# Reading a Nanobody Interface on a VapC-Family Toxin

The chemical problem here was a mixed surface. Greasy side chains sat close to acidic ones on the target's helices, so a binder had to offer both nonpolar surface and well-placed polar groups. The target was a VapC-family toxin from Moraxella, part of a type II toxin-antitoxin system; the sequence below may be one domain of it. The binder was a nanobody, numbered sequentially along the chain shown.

Target sequence: MKTPILLDSNIIIYTTNPEYGFLFEKLKPYQLSASKVSVIEVLGFHQLEPIDKTEYELFFNEIQLYDIDDKIIQKATEFRQAKKMSLGDAIILATAVIYQLPLMTRNTKDFEWIDDLTIINPFNVQ

Starting binder sequence: QVQLQESGGGLVQPGGSLRLSCAASGSIGSKYYMGWYRQAPGKQREPVAISLSADSAIYAEPVKGRFTISRDNAQNKVYLQMNSLKPEDTAVYYCWLRYSGSIPKSWGQGTQVTVSS

Here is the predicted structure of the unmutated complex.
């Protein structure tokens, strides 16, 4: 049984880049999930080539996606009032907190101010 | 666990053709995607083609109309027919496989394609 985890948008982007092939070993122990805000951030990139978009769509079809519903919106609003952060980061953080998910991100300092949140940086193996 | 082996690379004149093959072995499930990436000298790997199903594929813009991906599900092979080759197609070509419901891709070791007069 795999441990659930929430991915930030940049982790998802890294998964299609063969240069970051080590990520596959880091991701194997987990049941992967993402916020639907990551669908917008990844698939909405204006320079995204159609074949890359298809690859991301295949990835998103294989993981659990969390809706941006009213409780997520309310919690994300609270976080943005408490700390300067982007809209996307606030929604991802709210999702992690409400669903009690560990958060995988390369940018841990944006999220470490939250008590009781498990943060995993897959690049933290120097 | 699946192992991938590419073949069919080589030296070809501009305007020529090559057919790459990728054989998958090991424990292969019933639903998977296969595709090709390439890496030119000094550049990052870039996607070339994805076989979405027996009848459906998507191609990178630089190769549309010139390259055709196909697969033989009975033999667990994918092919890349490369026509009208150009010097800018020179690269190491890698095949990959990803099972539905699995995030990690399996990668081959690559096969060199060189387009030069």
């Amino acid at each position: 049984m795999k441990t659930p985890i929430l991915l930030d948008s940049n982790i998802i982007i890294y998964t299609t880049n063969p240069e970051y092939g080590f990520l596959f070993e880091k991701l194997k122990p987990y049941q992967l999930s993402a916020s639907k805000v990551s669908v917008i951030e990844v698939l909405g990139f204006h320079q995204l080539e159609p074949i890359d978009k298809t690859e991301y769509e295949l990835f998103f079809n294989e993981i659990q996606l969390y809706d941006i519903d009213d409780k997520i919106i309310q919690k994300a609003t609270e976080f943005r009032q408490a700390k300067k952060m982007s809209l996307g980061d606030a929604i991802i953080l709210a999702t992690a907190v409400i669903y009690q998910l560990p958060l995988m991100t390369r940018n841990t300092k944006d999220f470490e101010w939250i008590d009781d949140l498990t943060i995993i940086n897959p690049f933290n193996v120097q | 666990q699946v192992q991938l082996q590419e073949s069919g690379g080589g030296l070809v004149q501009p305007g020529g053709s090559l057919r790459l093959s990728c054989a998958a072995s090991g424990s292969i499930g019933s639903k998977y995607y296969m595709g090709w990436y390439r890496q030119a000298p000094g550049k990052q790997r870039e996607p070339v083609a994805i076989s979405l199903s027996a009848d459906s594929a998507i191609y990178a813009e630089p190769v549309k109309g010139r390259f055709t991906i196909s697969r033989d599900n009975a033999q667990n092979k994918v092919y890349l027919q490369m026509n009208s080759l150009k010097p800018e197609d020179t690269a190491v070509y890698y095949c990959w496989l990803r099972y539905s419901g699995s995030i990690p891709k399996s990668w081959g070791q690559g096969t060199q394609v060189t387009v030069s007069s």

On the target, F24, L27, I51, L58 and F59 supplied nonpolar surface, E55 and E62 supplied negative charge, and P18 and E19 lay in a loop. In the starting model, the binder's CDR2 lay over I51, T54, E55 and L58, while its CDR3 reached F24, L32, E55, L58, F59 and E62. Every structure and every outcome below was computed, not measured at the bench.

Each round altered the parent sequence, meaning the best design so far.

## 1. Y59K

Y59, in the binder's CDR2, made only slight contact with the target's I51. The mutation put a lysine there. The outcome of Y59K for engagement of the target was a predicted loss, and the parent sequence stayed as it was. The model gave no reliable placement for K59. One inference is that a charged side chain suited the neighborhood of nonpolar I51 less well than an aromatic one.

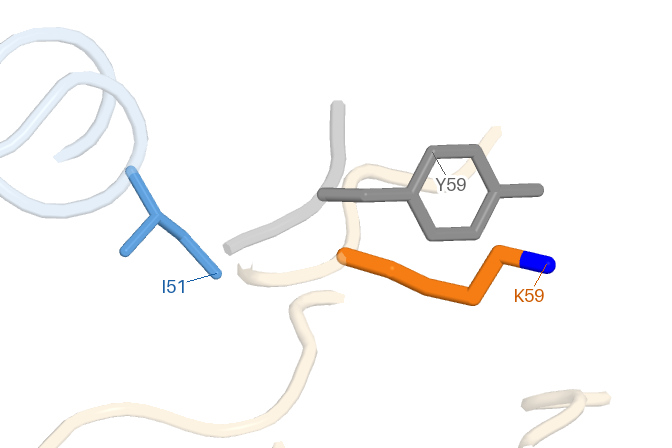
Close-up of Y59K beside the target's I51 (blue), with the old side chain in gray and the new one in orange. Throughout, dashed lines are the polar contacts of just the one model drawn; the discussion ignores those that don't recur across predictions.

## 2. R98F and K105V

Both mutations fell in CDR3. R98 packed against the target's L58; K105 touched F24 and E55 and formed a salt bridge with E55. Grafting R98F and K105V onto the parent sequence was predicted to leave its grip on the target about unchanged, so the pair was not carried forward. F98 lay against L58, F59 and E62, while V105 kept only a slight contact with F24. Perhaps the added aromatic contact offset the lost charge pair.

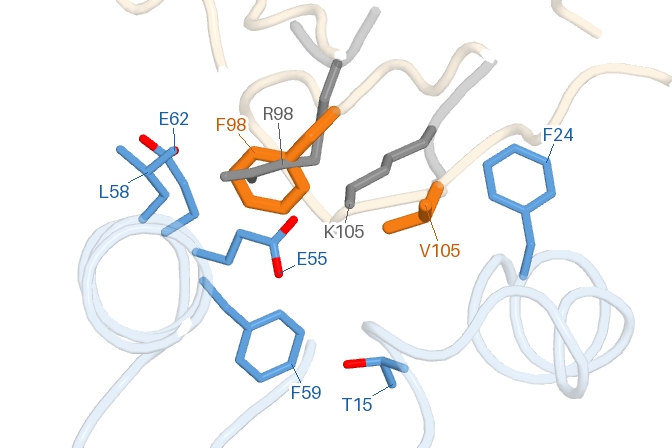
Close-up of R98F and K105V with target residues F24, E55, L58, F59 and E62.

## 3. Y33V and K105H

Y33, in CDR1, packed against the target's L58, and K105 held its salt bridge with E55. This round changed both. In the Y33V and K105H variant, recognition of the target was predicted to be poorer than in the parent sequence, which was kept. Neither new side chain was placed dependably. Valine offers less surface than tyrosine for covering L58, which may have contributed, but the round could not separate the two mutations.

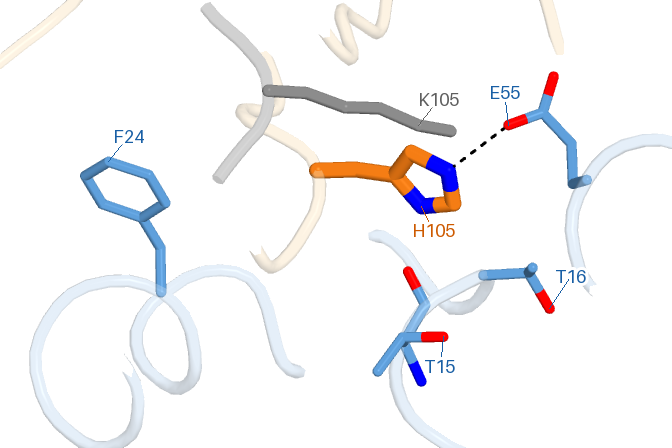
Close-up of K105H with target residues T15, T16, F24 and E55.

## 4. S100Y and G101E

These CDR3 neighbors both faced the target's E62: S100 hydrogen-bonded to it, and G101 did so through its own backbone. The mutations brought in a tyrosine and a glutamate. The outcome of S100Y and G101E for engagement of the target was a predicted loss, and the parent sequence stood. No trustworthy position emerged for either residue. A likely contributor was repulsion, since E101 would bring negative charge near an acidic residue.

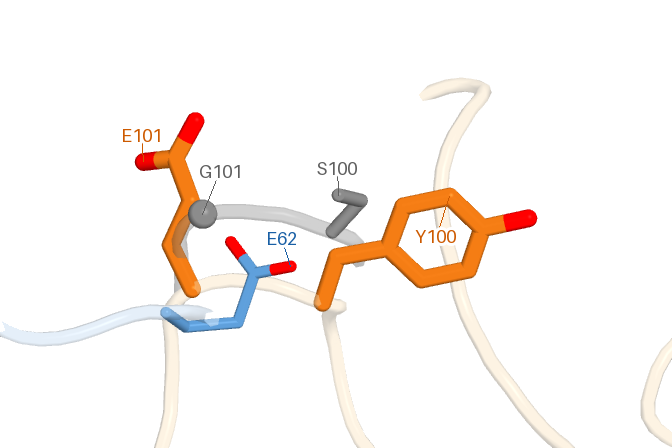
Close-up of S100Y and G101E with the target's E62.

## 5. Y59P

This round returned to Y59 and its light contact with the target's I51, now with proline as the replacement. Grafting Y59P onto the parent sequence was predicted to loosen its grip on the target, and the mutation was dropped. The model could not place P59 with assurance. Proline lacks tyrosine's aromatic ring, which may matter, though so slight an original contact explains little.

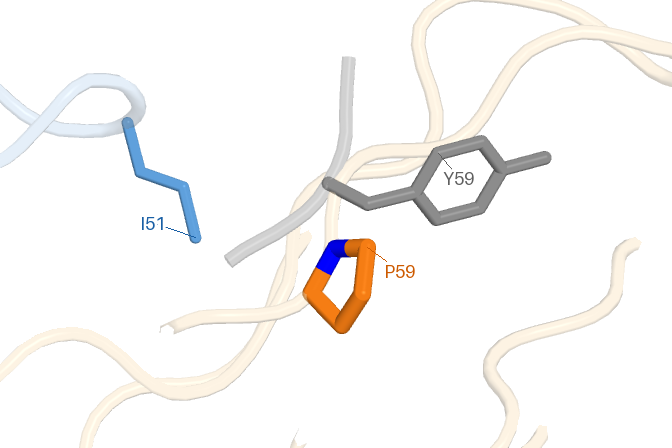
Close-up of Y59P with the target's I51.

## 6. P104V and K105R

P104, in CDR3, packed against the target's F24, next to K105 with its salt bridge to E55. Valine replaced the proline and arginine the lysine. In the P104V and K105R variant, recognition of the target was predicted to be poorer than in the parent sequence, which was retained. Neither residue received a dependable placement. Arginine keeps lysine's positive charge, so charge alone does not account for the result, and the contacts do not show which mutation mattered.

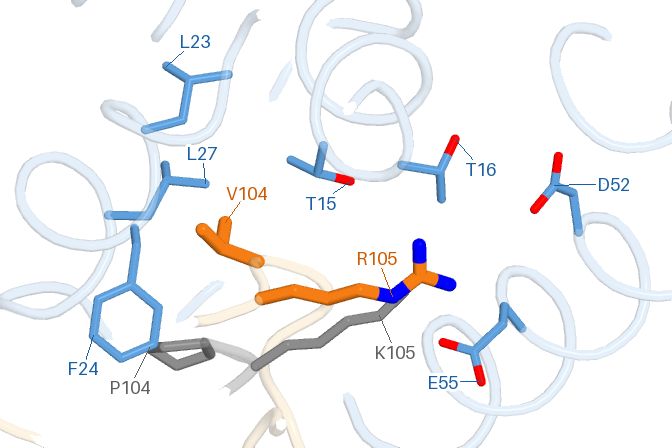
Close-up of P104V and K105R with target residues F24, L27, D52 and E55.

## 7. I103F

I103, in CDR3, packed against the target's L32 and F59. The mutation swapped one nonpolar side chain for a larger, aromatic one. The outcome of I103F for engagement of the target was a predicted loss, and the parent sequence remained. F103 had no well-determined position. Since greasiness was preserved, the extra bulk may have been the difficulty.

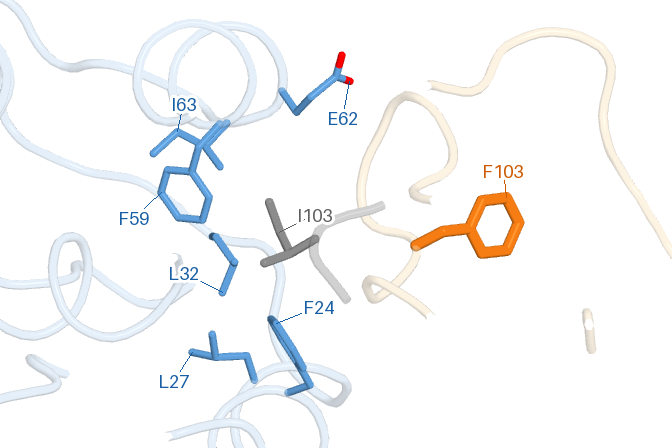
I103F laid onto the earlier design's pose, with target residues F24, L32, F59 and E62.

## 8. P104Y

P104 was changed again, this time alone and to tyrosine. In the parent sequence it packed against the target's F24. Grafting P104Y onto the parent sequence was predicted to improve its grip on the target by a large margin, and the variant became the new parent sequence. Y104 still covered F24 and now reached K28 as well. Elsewhere, I103 gained contact with F24, while A60 lost its contact with I51. The larger aromatic side chain probably helped by covering more of the target.

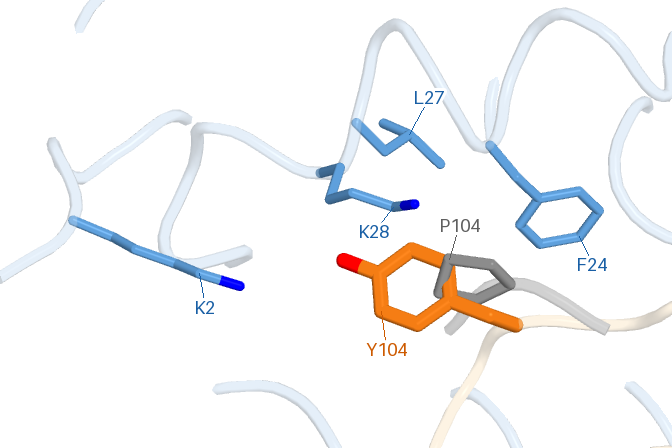
Close-up of P104Y with target residues F24, L27 and K28.

## 9. I58T and S100A

I58, in CDR2, packed against the target's I51 and T54. S100 no longer had a steady contact in this parent sequence. The mutations made them threonine and alanine. In the I58T and S100A variant, recognition of the target was predicted to be improved over the parent sequence, and both mutations were carried forward. T58 touched P50, I51 and T54 and hydrogen-bonded to T54; A100 only grazed E62. Binder residue Q44 also gained a hydrogen bond to E19. A polar side chain facing T54 may have helped, but the pair was never split.

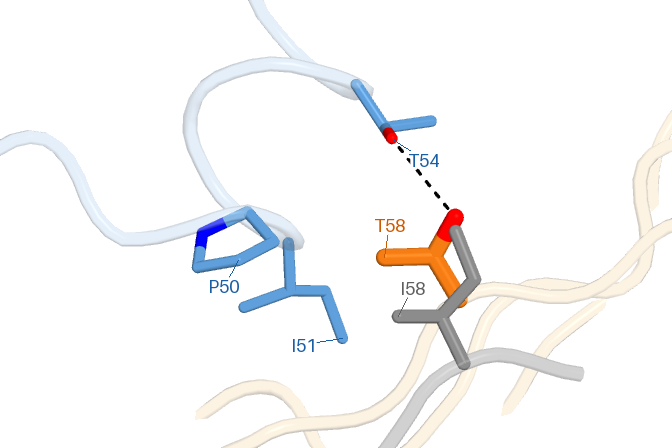
Close-up of I58T with target residues P50, I51 and T54.

## 10. G101R

G101 still hydrogen-bonded through its backbone to the target's E62. Arginine, large and positively charged, took its place. The outcome of G101R for engagement of the target was a large predicted loss, and the parent sequence was kept. R101 made only marginal contact with E62, and the hydrogen bond from the Y104 side chain to the backbone of K28 disappeared. Opposite charge evidently did not compensate; the bulk of arginine where glycine had been may have disturbed the loop.

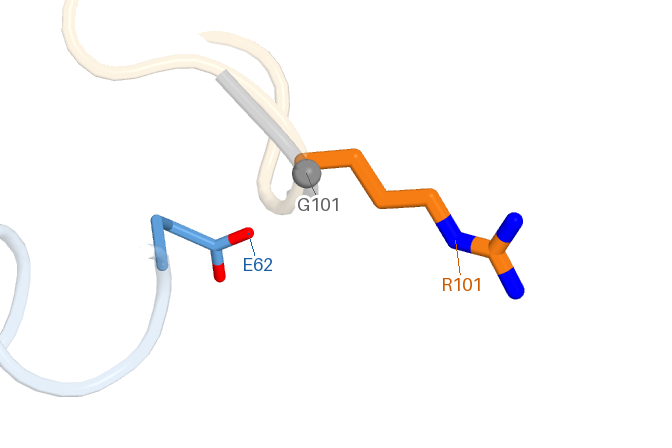
Close-up of G101R with the target's E62.

## 11. I50F and A100V

I50, in CDR2, packed against the target's I51, T54 and E55, and A100 lightly touched E62. Both mutations added bulk. Grafting I50F and A100V onto the parent sequence was predicted to loosen its grip on the target severely, so neither was kept. F50 and V100 preserved their predecessors' contacts, but L52 lost L58, and T58 lost both its packing and its hydrogen bond with T54. Added size may have disturbed these neighbors, though which mutation was responsible is unknown.

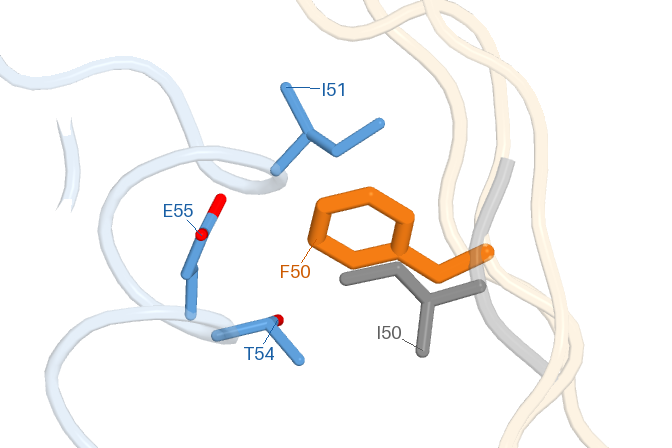
Close-up of I50F with target residues I51, T54 and E55.

## 12. Y59P and S102R

Proline was tried again at position 59, now alongside arginine at S102 in CDR3. Y59 brushed the target's I51, and S102 brushed E62. In the Y59P and S102R variant, recognition of the target was predicted to be far poorer than in the parent sequence, which stayed in place. Both new residues made the same faint contacts as the old ones. Q44 lost its contacts with E19, while R45 gained hydrogen bonds to T16. These shifts do not clearly explain so large a loss.

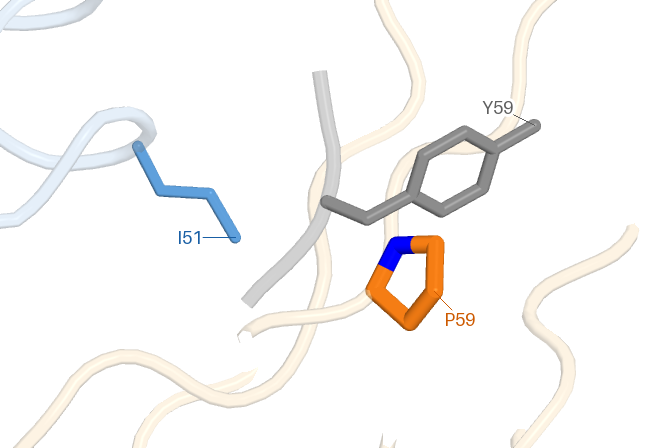
Close-up of Y59P with the target's I51.

## 13. L52I and Y99N

L52, in CDR2, packed against the target's T54 and L58; Y99, in CDR3, had no steady contact. The mutations introduced isoleucine and asparagine. The outcome of L52I and Y99N for engagement of the target was a predicted improvement, and the pair joined the parent sequence. I52 kept T54 but gave up L58, and N99 still had no steady contact. The contacts do not explain the gain, and the two mutations were not tested apart.

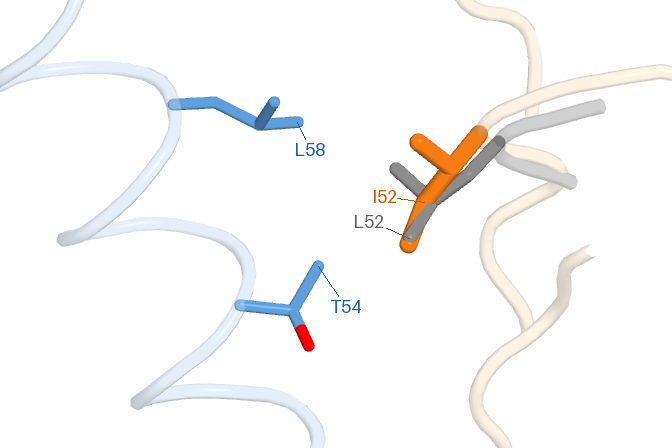
Close-up of L52I with target residues T54 and L58.

## 14. R98Q and G101A

In this parent sequence R98 packed against the target's L58, hydrogen-bonded to that residue's backbone and formed a salt bridge with E62. G101 kept its backbone hydrogen bond to E62. Glutamine and alanine replaced them. Grafting R98Q and G101A onto the parent sequence was predicted to loosen its grip on the target greatly, and both were rejected. Q98 only skimmed L58 and E62, and A101 had no steady contact. Uncharged glutamine cannot form a salt bridge, a probable part of the loss.

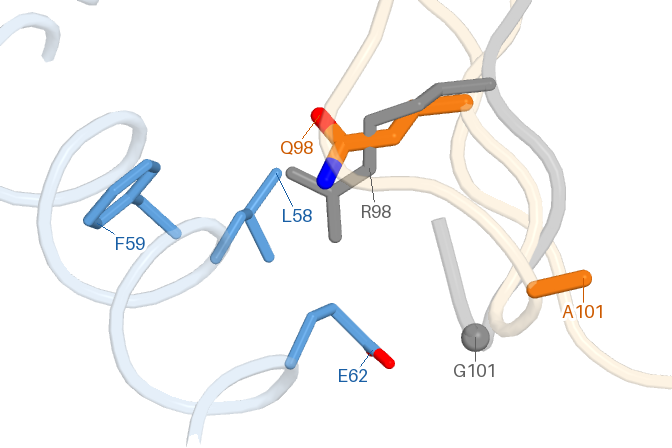
Close-up of R98Q and G101A with target residues L58, F59 and E62.

## 15. Y104P

This round put proline back at position 104. Y104 packed against the target's F24 and K28, and its side chain hydrogen-bonded to the backbone of K28. In the Y104P variant, recognition of the target was predicted to be poorer than in the parent sequence, which was kept. P104 retained F24 but lost K28. The smaller, nonaromatic residue presumably could not replace what tyrosine supplied there.

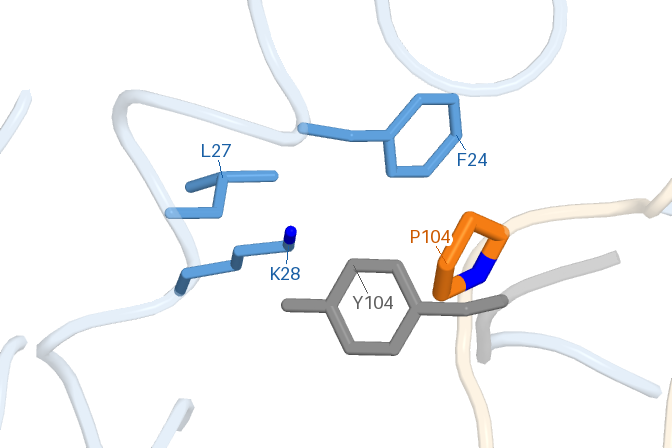
Close-up of Y104P with target residues F24, L27 and K28.

## 16. Y33S and A100T

Y33 packed against the target's L58, and A100 lay at the margin of E62. Serine and threonine were substituted. The outcome of Y33S and A100T for engagement of the target was a predicted loss, and the parent sequence was unchanged. S33 scarcely met L58, and T100 touched E62 as faintly as alanine had. Losing tyrosine's larger surface over L58 is a plausible reason, though the mutations came together.

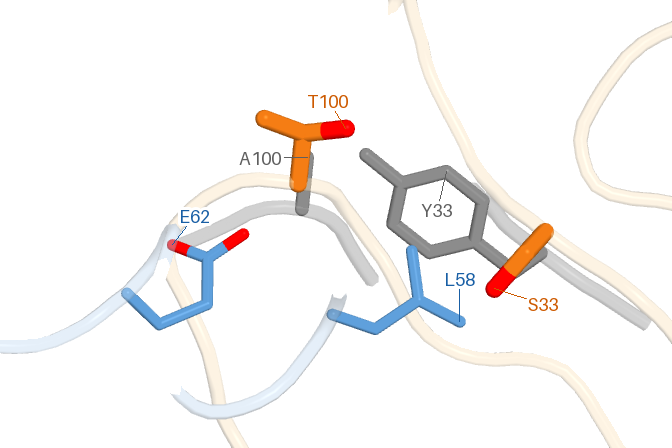
Close-up of Y33S and A100T with target residues L58 and E62.

## The final design

The best design overall was the parent sequence set in round 13. It carried L52I, I58T, Y99N, S100A and P104Y, and was predicted to bind far better than the starting binder.

Final binder sequence: QVQLQESGGGLVQPGGSLRLSCAASGSIGSKYYMGWYRQAPGKQREPVAISISADSATYAEPVKGRFTISRDNAQNKVYLQMNSLKPEDTAVYYCWLRNAGSIYKSWGQGTQVTVSS

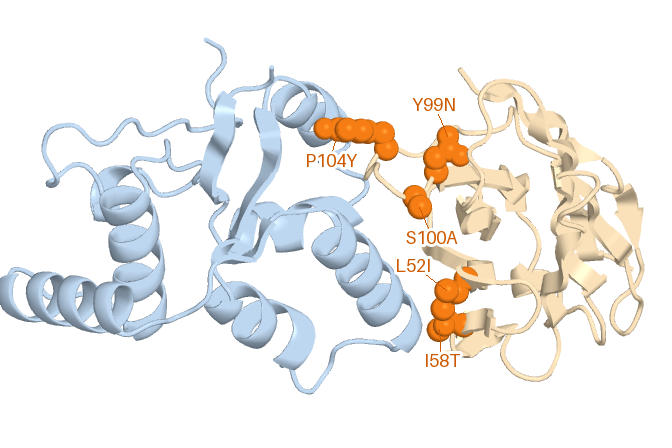
The whole final complex, with the target in pale blue, the binder in pale orange, and the side chains that differ from the start as orange spheres.

## What this target wants from a binder

The predictions favored a tyrosine at position 104 most clearly: it was tested alone in both directions, and it covered F24 and K28. They also favored keeping glycine at 101, where its backbone met E62. Arginine alone was costly there, and glutamate and alanine fell in losing pairs.

At 98, a positively charged arginine paired with E62 in the final model. Glutamine came with a large loss, but phenylalanine, paired with K105V, came out about even, so the need for charge is not settled. K105 paired with E55, yet its replacements were never tested alone. Tyrosine at 33 appeared useful over L58, again judged only from paired mutations.

In CDR2, the predictions favored medium-sized nonpolar residues at 50 and 52 and a threonine at 58 facing T54, though each rests on paired changes. Isoleucine at 103 was favored over phenylalanine in a single test. Tyrosine at 59 was worth keeping despite its faint contact, since lysine and proline each lost when tried alone.

The things to avoid, then, are negative charge near E62, side chains added at glycine 101, and extra bulk at 103 and perhaps 50. A small residue at 100 looked acceptable, but no test isolated it.